# Editing a minibinder against a cis-CaaD-like tautomerase domain protein

Our target is a tautomerase cis-CaaD-like domain-containing protein from the fungal group leotiomyceta, possibly just one domain of it. The site spans several helices and neighbouring loops.

Here is the target: MPLWQIYHQRGTFQTASEKSALAAAITTLYTTLGLPAFYVVVQFHQLDVEDLFIGGALATDQEPFVRIVITHIAIRLPDADEAYLRTTVGINEVLKTHVLDKGYGVEYHVDETERRLWRINGMVPPQWRSEEEKVWVRESRAVEYPGAFPEGEGGL

And here is our starting binder, a helical design of 93 residues: SDDERRLEALKEAFREFGENHLGLPGSEEDLDEWAEGAAILLLYFSKLPLEEVAEKSRRWSKISRELYVADGVTFADRAAAKREFVAEFAAEQ

Here is the predicted structure of the unmutated complex.
């Protein structure tokens, strides 16, 4: 469901402890909202010194920079400025402590994706709060249920 | 205070997210209480020493998972669980 791809230059997030703390804070953002923890996927992508450019120049180690791509899979915000602003408040709370307070600059954006284009191990994920989803949460994995494989034709 | 502003901003964000993105049906009071519990819990985590964040998050994830799969859990129960979690860990300090 939430996917966080964290692109960071060498010299930032160099320890498992730092990564674990940020990944846990991100997971907590969504579990406070009632989403299952196993839905939250966090990836750290380290960039070598020659691989990050800002404004056409190599990023400096004087002001380290973190670039985050966040995907909220199967979520659509209403088209209203306040809805978008309110969504970023929780994200900003996490990033203040774990990125900005470390002296790192950060830029992120949030992508939203179509639910009908979401598959886990070839299955359609069950509806939010359904009995089938409770099984997935209890088992911490995708579990086959009636209707999980809607492709009845087309040669899969 | 700054904490009060952060709490209110988080509460408003979580009401919007819960209603419009998670499809949480309920009364205005239920949404409000749920959102306040979420905001209180997240603000608590934002103040934890970094070395404690992962351990506390794992404790909450277990409780949250149990609440997710249980029958008959109300929004008030979920909000109460968040407040109880914060109270217990504050007492451990």
């Amino acid at each position: 469901m939430p996917l966080w791809q964290i692109y960071h230059q060498r010299g930032t997030f160099q320890t498992a402890s730092e990564k674990s703390a940020l990944a846990a804070a991100i997971t907590t953002l969504y579990t406070t909202l009632g989403l299952p923890a196993f839905y939250v996927v966090v990836q750290f992508h380290q960039l070598d010194v020659e691989d990050l450019f800002i404004g056409g120049a190599l990023a400096t180690d004087q002001e380290p920079f973190v670039r985050i791509v966040i995907t909220h899979i199967a979520i659509r915000l209403p088209d209203a400025d306040e809805a978008y602003l309110r969504t970023t408040v929780g994200i900003n709370e996490v990033l203040k402590t774990h990125v900005l307070d470390k002296g790192y600059g950060v830029e992120y954006h949030v992508d939203e994706t179509e639910r009908r284009l979401w598959r886990i191990n070839g299955m359609v994920p069950p509806q939010w709060r359904s009995e089938e989803e409770k099984v997935w949460v209890r088992e911490s994995r995708a579990v086959e249920y009636p209707g999980a494989f809607p492709e009845g034709e087309g040669g899969l | 205070s700054d904490d009060e502003r952060r709490l209110e901003a988080l509460k408003e964000a979580f009401r919007e997210f819960g209603e419009n993105h998670l499809g949480l049906p309920g009364s205005e009071e239920d949404l409000d209480e749920w959102a306040e519990g979420a905001a209180i819990l997240l603000l608590y985590f934002s103040k934890l020493p970094l070395e404690e964040v992962a351990e506390k998050s794992r404790r909450w994830s277990k409780i949250s998972r149990e609440l997710y799969v249980a029958d008959g859990v109300t929004f008030a129960d979920r909000a109460a669980a968040k407040r109880e979690f914060v109270a217990e860990f504050a007492a451990e300090q």

Every structure and binding effect that follows is computed, not measured.

## Leu50Asp

We begin on the binder's third helix, where Leu50 only grazes the target's Ala21, His98 and Lys102. The aspartate variant is predicted to associate far more readily than the start, and becomes the running best. Asp50 rests against target Ala21 and forms a salt bridge with Lys102. That charge pairing probably turns a marginal contact into an anchor.

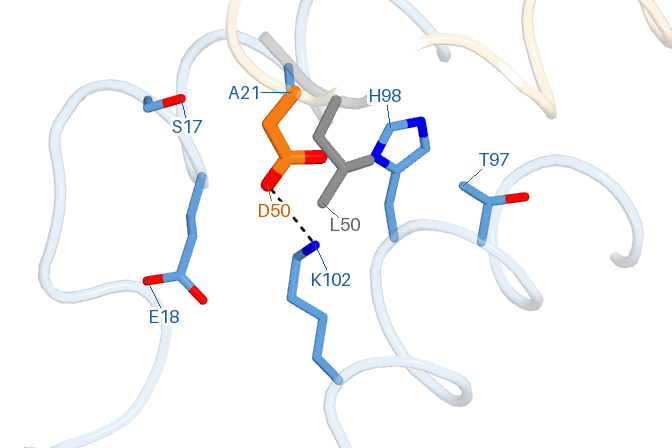
Leu50Asp near target Ala21, His98 and Lys102, with the old side chain gray, the new one orange and target residues blue. Here and below, any dashes link polar atoms that lie close in one sampled model; the text counts only contacts that most of the models share.

## Trp34Phe + Arg65Asp

Trp34, on the second helix, touches target Leu33, while Arg65, on the third, meets target Val137 and hydrogen-bonds to Ser140. The binder bearing both edits performs about like the running best in the predictions, so neither is kept. Phe34 still covers Leu33. Asp65 retains Val137 and bonds to the backbone of target Ala37, so these may be roughly even trades.

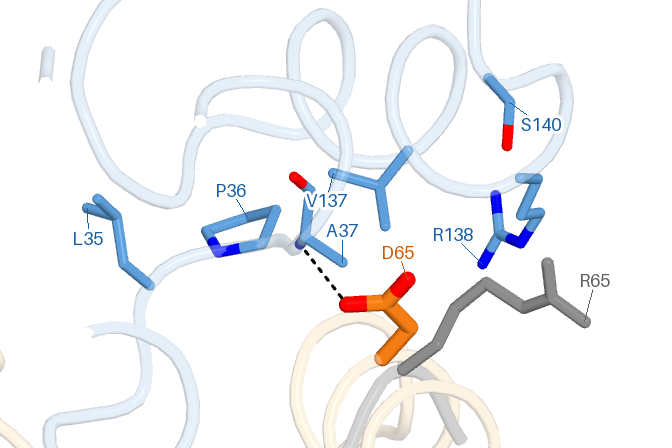
Arg65Asp near target Ala37, Val137 and Ser140.

## His21Ile + Tyr68Ala

His21, on the first helix, touches target Leu77. Tyr68, on the third, lies against target Trp128, Glu133 and Val137, hydrogen-bonding to the glutamate. Honestly, the modelled result looks like a wash, and the running best stays. Ile21 keeps Leu77, while Ala68 keeps only Val137. The contacts don't explain why losing the ring costs so little here.

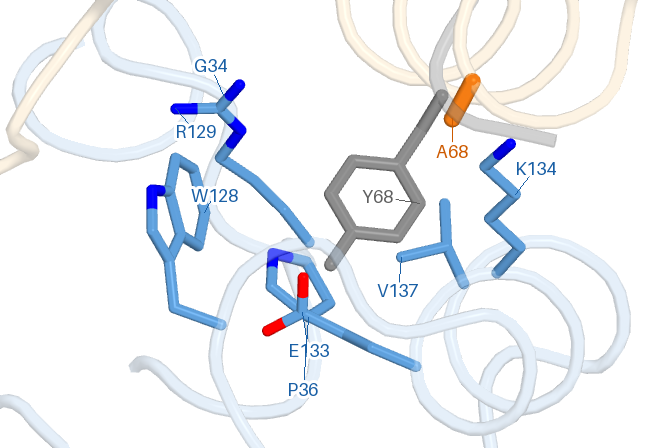
Tyr68Ala near target Trp128, Glu133 and Val137.

## Val53Lys

Val53, on the third helix, sits against the target's Ala21, Ala24 and Ala25. Lysine here produces roughly equivalent predicted binding and is not adopted. It keeps Ala21 and hydrogen-bonds to target His98, while binder Ser46 loses its bond to target Thr97. Gains and losses plausibly cancel.

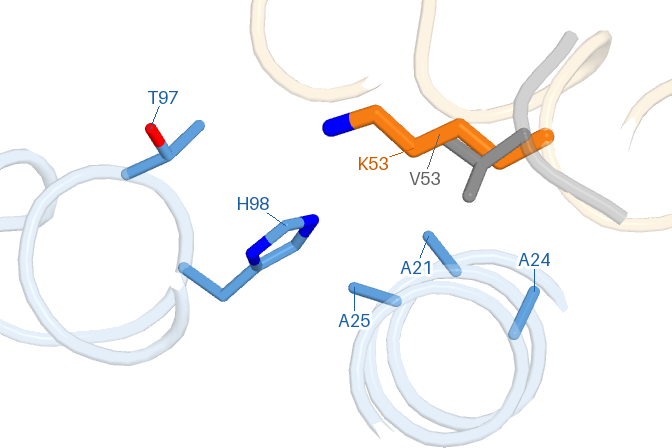
Val53Lys near target Ala21, Ala24, Ala25 and His98.

## Glu12Asp + Arg65Asp

Consider this pair. Glu12, on the first helix, forms a salt bridge with target Arg86, and Arg65 still meets target Val137 and Ser140. Computed affinity is raised, and both edits enter the running best. Asp12 hardly reaches Arg86, while Asp65 again bonds to the backbone of target Ala37. A carboxylate suits a backbone amide, which may help, but Asp65 brought no net gain alongside Trp34Phe, so we cannot credit either edit alone.

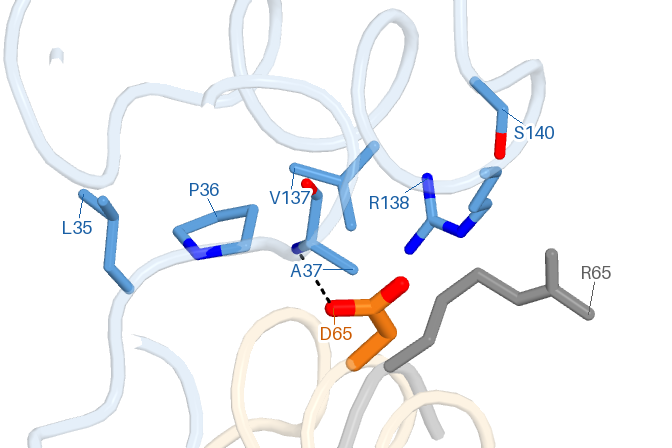
Arg65Asp beside target Pro36, Ala37 and Val137.

## Leu42Asp

Leu42, on the second helix, contacts target Leu29. With aspartate introduced, predicted affinity holds about steady, and we keep leucine. Asp42 merely brushes target Thr32. Meanwhile the binder's first helix sheds some contacts, but its Asp12 gains a salt bridge to target Arg86, perhaps compensating.

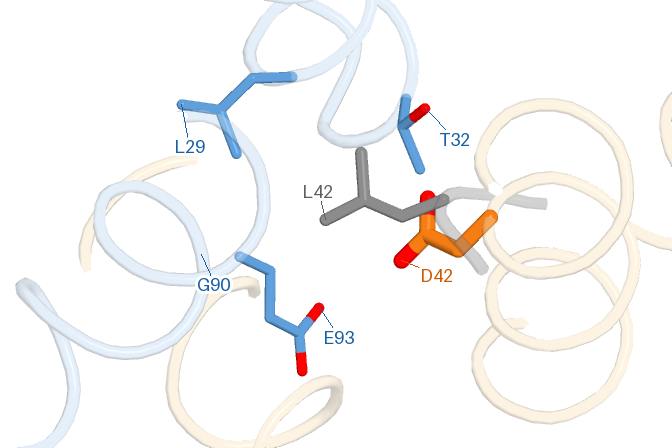
Leu42Asp near target Leu29, Thr32 and Glu93.

## Leu42Gln + Asp65Lys

Now Leu42, against target Leu29, changes together with Asp65, against target Ala37 and Val137. This variant is expected to associate less readily than the running best and is set aside. Gln42 keeps Leu29 and adds hydrogen bonds to target Thr28 and Thr32. Lys65 trades the Ala37 bond for one to the backbone of target Arg138. A positive charge near that arginine may be costly, as may burying glutamine, but we cannot separate the two.

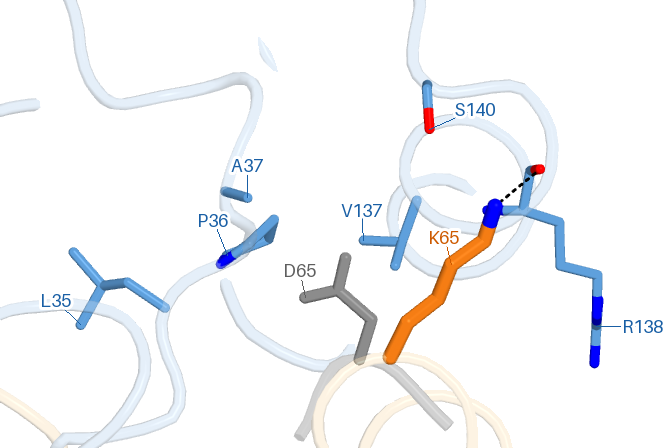
Asp65Lys near target Ala37, Val137 and Arg138.

## Trp60Ser

Trp60, on the third helix, hydrogen-bonds to target Thr31. The binder bearing serine is predicted to underperform the running best, so tryptophan stays. Ser60 makes no lasting contact, and binder Leu41 loses target Thr32. Binder Ser61 picks up a bond to Thr31, which suggests that the large ring supplies something beyond a hydrogen bond, perhaps support for nearby packing.

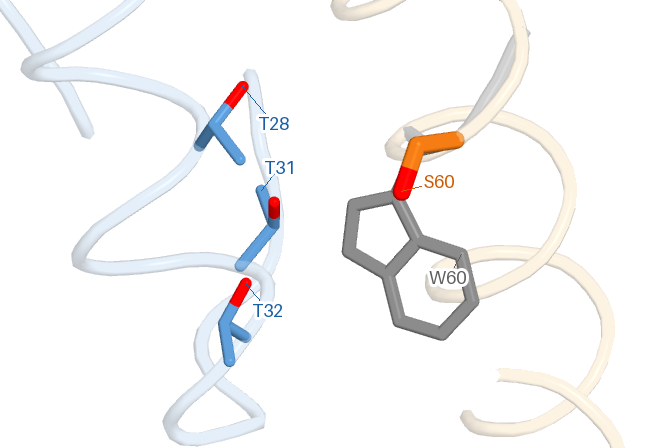
Trp60Ser near target Thr28, Thr31 and Thr32.

## Phe17Tyr

Phe17, on the first helix, leans on target Leu33. In the prediction, tyrosine looks like a wash, and we leave it behind. Its ring makes the same contact, and the added hydroxyl apparently finds no partner on the target.

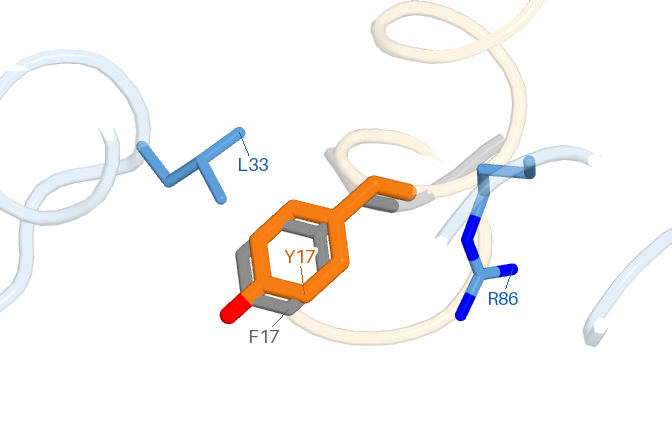
Phe17Tyr near target Leu33 and Arg86.

## Val53Ser

We return to Val53 and the target's patch of Ala21, Ala24 and Ala25. Serine produces looser predicted binding than the running best, so valine remains. Ser53 touches only Ala21. It is probably too small and polar to cover those methyl groups and, unlike lysine, too short to compensate at target His98.

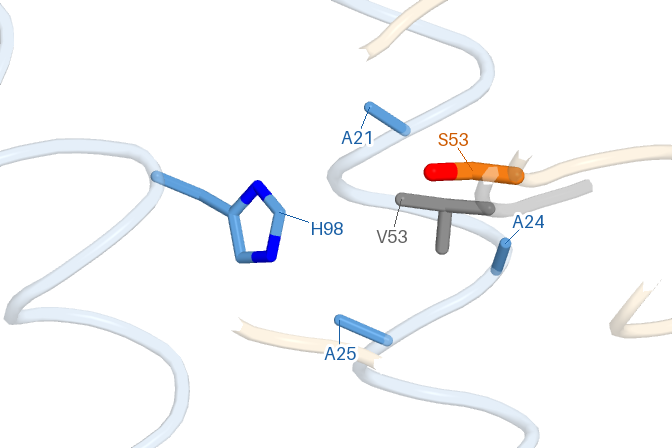
Val53Ser near target Ala21, Ala24, Ala25 and His98.

## Asp50Leu + Asp65Arg

Consider restoring two starting residues, where Asp50 pairs with target Lys102 and Asp65 bonds to target Ala37. Relative to the running best, computed affinity is lowered, and both aspartates stay. Leu50 touches target Glu18 and Ala21, and Arg65 retains only target Val137. Losing the salt bridge and the backbone bond is a likely cause, though their shares are unclear.

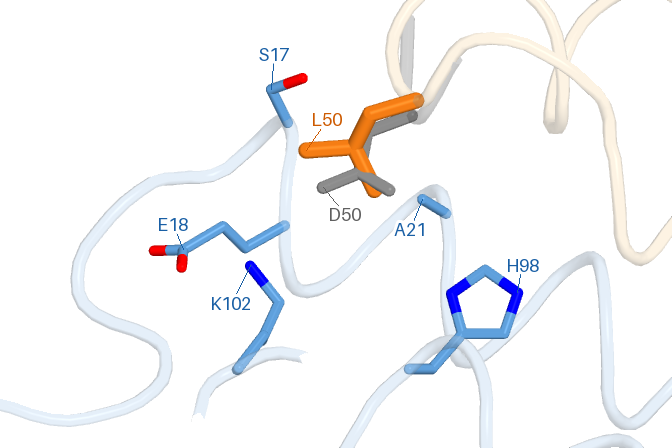
Asp50Leu near target Glu18, Ala21 and Lys102.

## Asp50Phe

Here only Asp50 changes, beside target Ala21 and Lys102. With phenylalanine introduced, predicted affinity falls sharply, and the edit is dropped. No reliable bound arrangement emerges, so we have no new contacts to read. Presumably the bulky ring fits poorly, on top of forfeiting the charge pair.

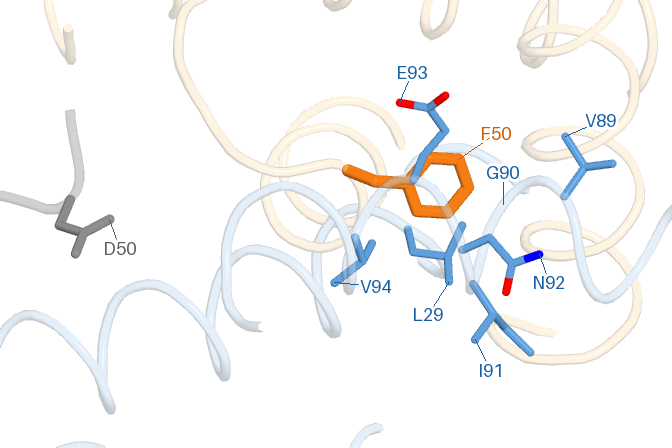
Asp50Phe, laid onto the earlier design's pose, with target Leu29, Val89 and Glu93 drawn.

## Ser46Thr

Ser46, on the second helix, hydrogen-bonds through its backbone to target Thr97. The threonine variant is predicted to associate about as readily as the running best, which stands. Thr46 adds contact with target Glu93 and preserves the bond, probably because a backbone interaction tolerates so modest a side-chain change.

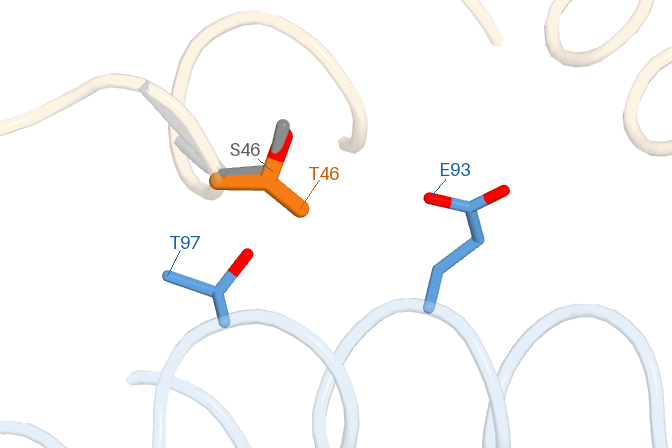
Ser46Thr near target Glu93 and Thr97.

## Asp50Leu

Asp50, the partner of target Lys102, now reverts to leucine on its own. This binder underperforms the running best in the predictions, so aspartate stays. Leu50 contacts target Glu18 and Ala21 but cannot form the salt bridge. With the edit isolated, we can infer that nonpolar contact here does not replace the charge pair.

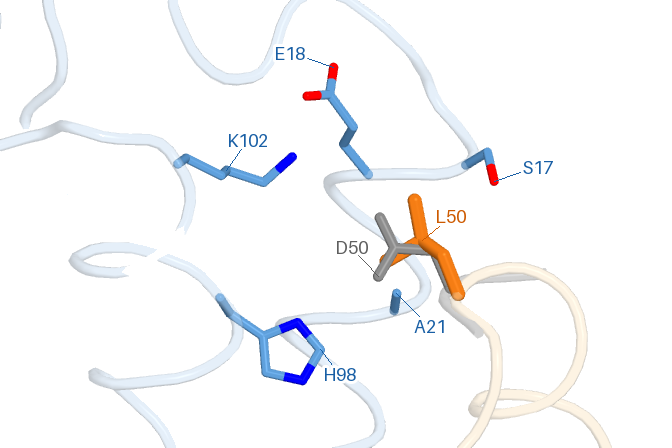
Asp50Leu beside target Glu18, Ala21, His98 and Lys102.

## Arg6Lys + Phe17Trp

On the first helix, Arg6 forms a salt bridge with target Glu93, and Phe17 touches target Leu33. Honestly, the computed result looks about even, and neither edit is kept. Lys6 preserves the bridge but sits near the like-charged target Lys96. Trp17 keeps Leu33, bonds to its backbone and reaches target Ile75. Repulsion may offset the added contact, or both may matter little.

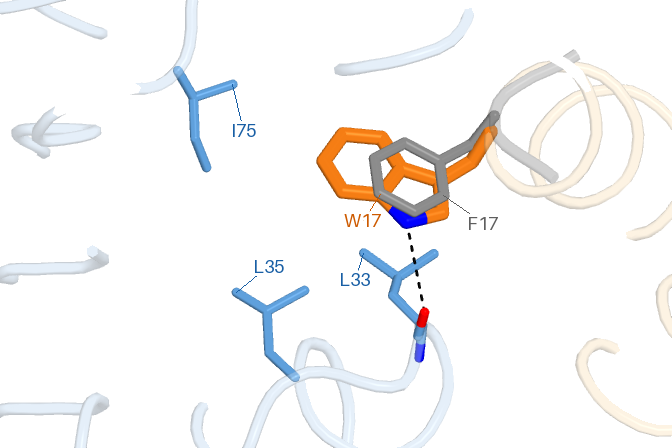
Phe17Trp near target Leu33, Leu35 and Ile75.

## Glu12Asp + Leu50Asp + Arg65Asp

The overall best carries these three edits. It is predicted to bind far better than the start, with a confidently modelled interface.

Here is its sequence: SDDERRLEALKDAFREFGENHLGLPGSEEDLDEWAEGAAILLLYFSKLPDEEVAEKSRRWSKISDELYVADGVTFADRAAAKREFVAEFAAEQ

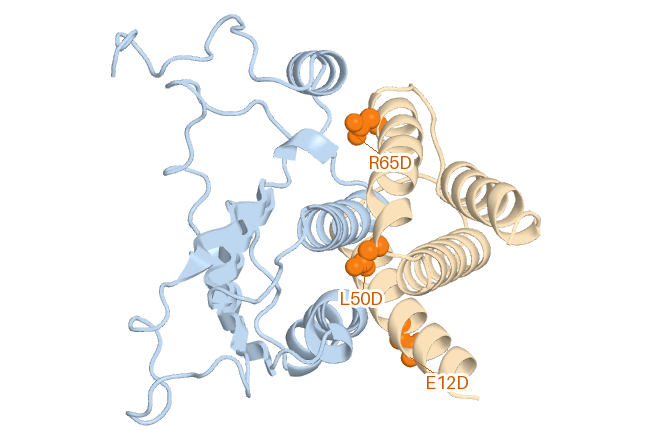
The whole final complex, with the target pale blue, the binder pale orange and the side chains changed by Glu12Asp + Leu50Asp + Arg65Asp as orange spheres.

So what does this target want? The predictions most clearly favor aspartate at binder position 50, facing target Lys102. Along the same helix, they favor valine at 53 over the target's alanine patch, with lysine tolerated, and tryptophan at 60 beside target Thr31. Aspartate at 65, meeting the target's Ala37 backbone, is favored in company with aspartate at 12.

Elsewhere there is latitude. The aromatic rings tried at binder positions 17 and 34 all cover target Leu33, either positive residue at 6 pairs with target Glu93, and serine or threonine serves at 46. Even binder Tyr68, for all its contacts, appears replaceable alongside His21Ile.

What the predictions disfavor is leucine or, especially, phenylalanine at 50, serine at 53 or 60, and glutamine at 42 combined with lysine at 65.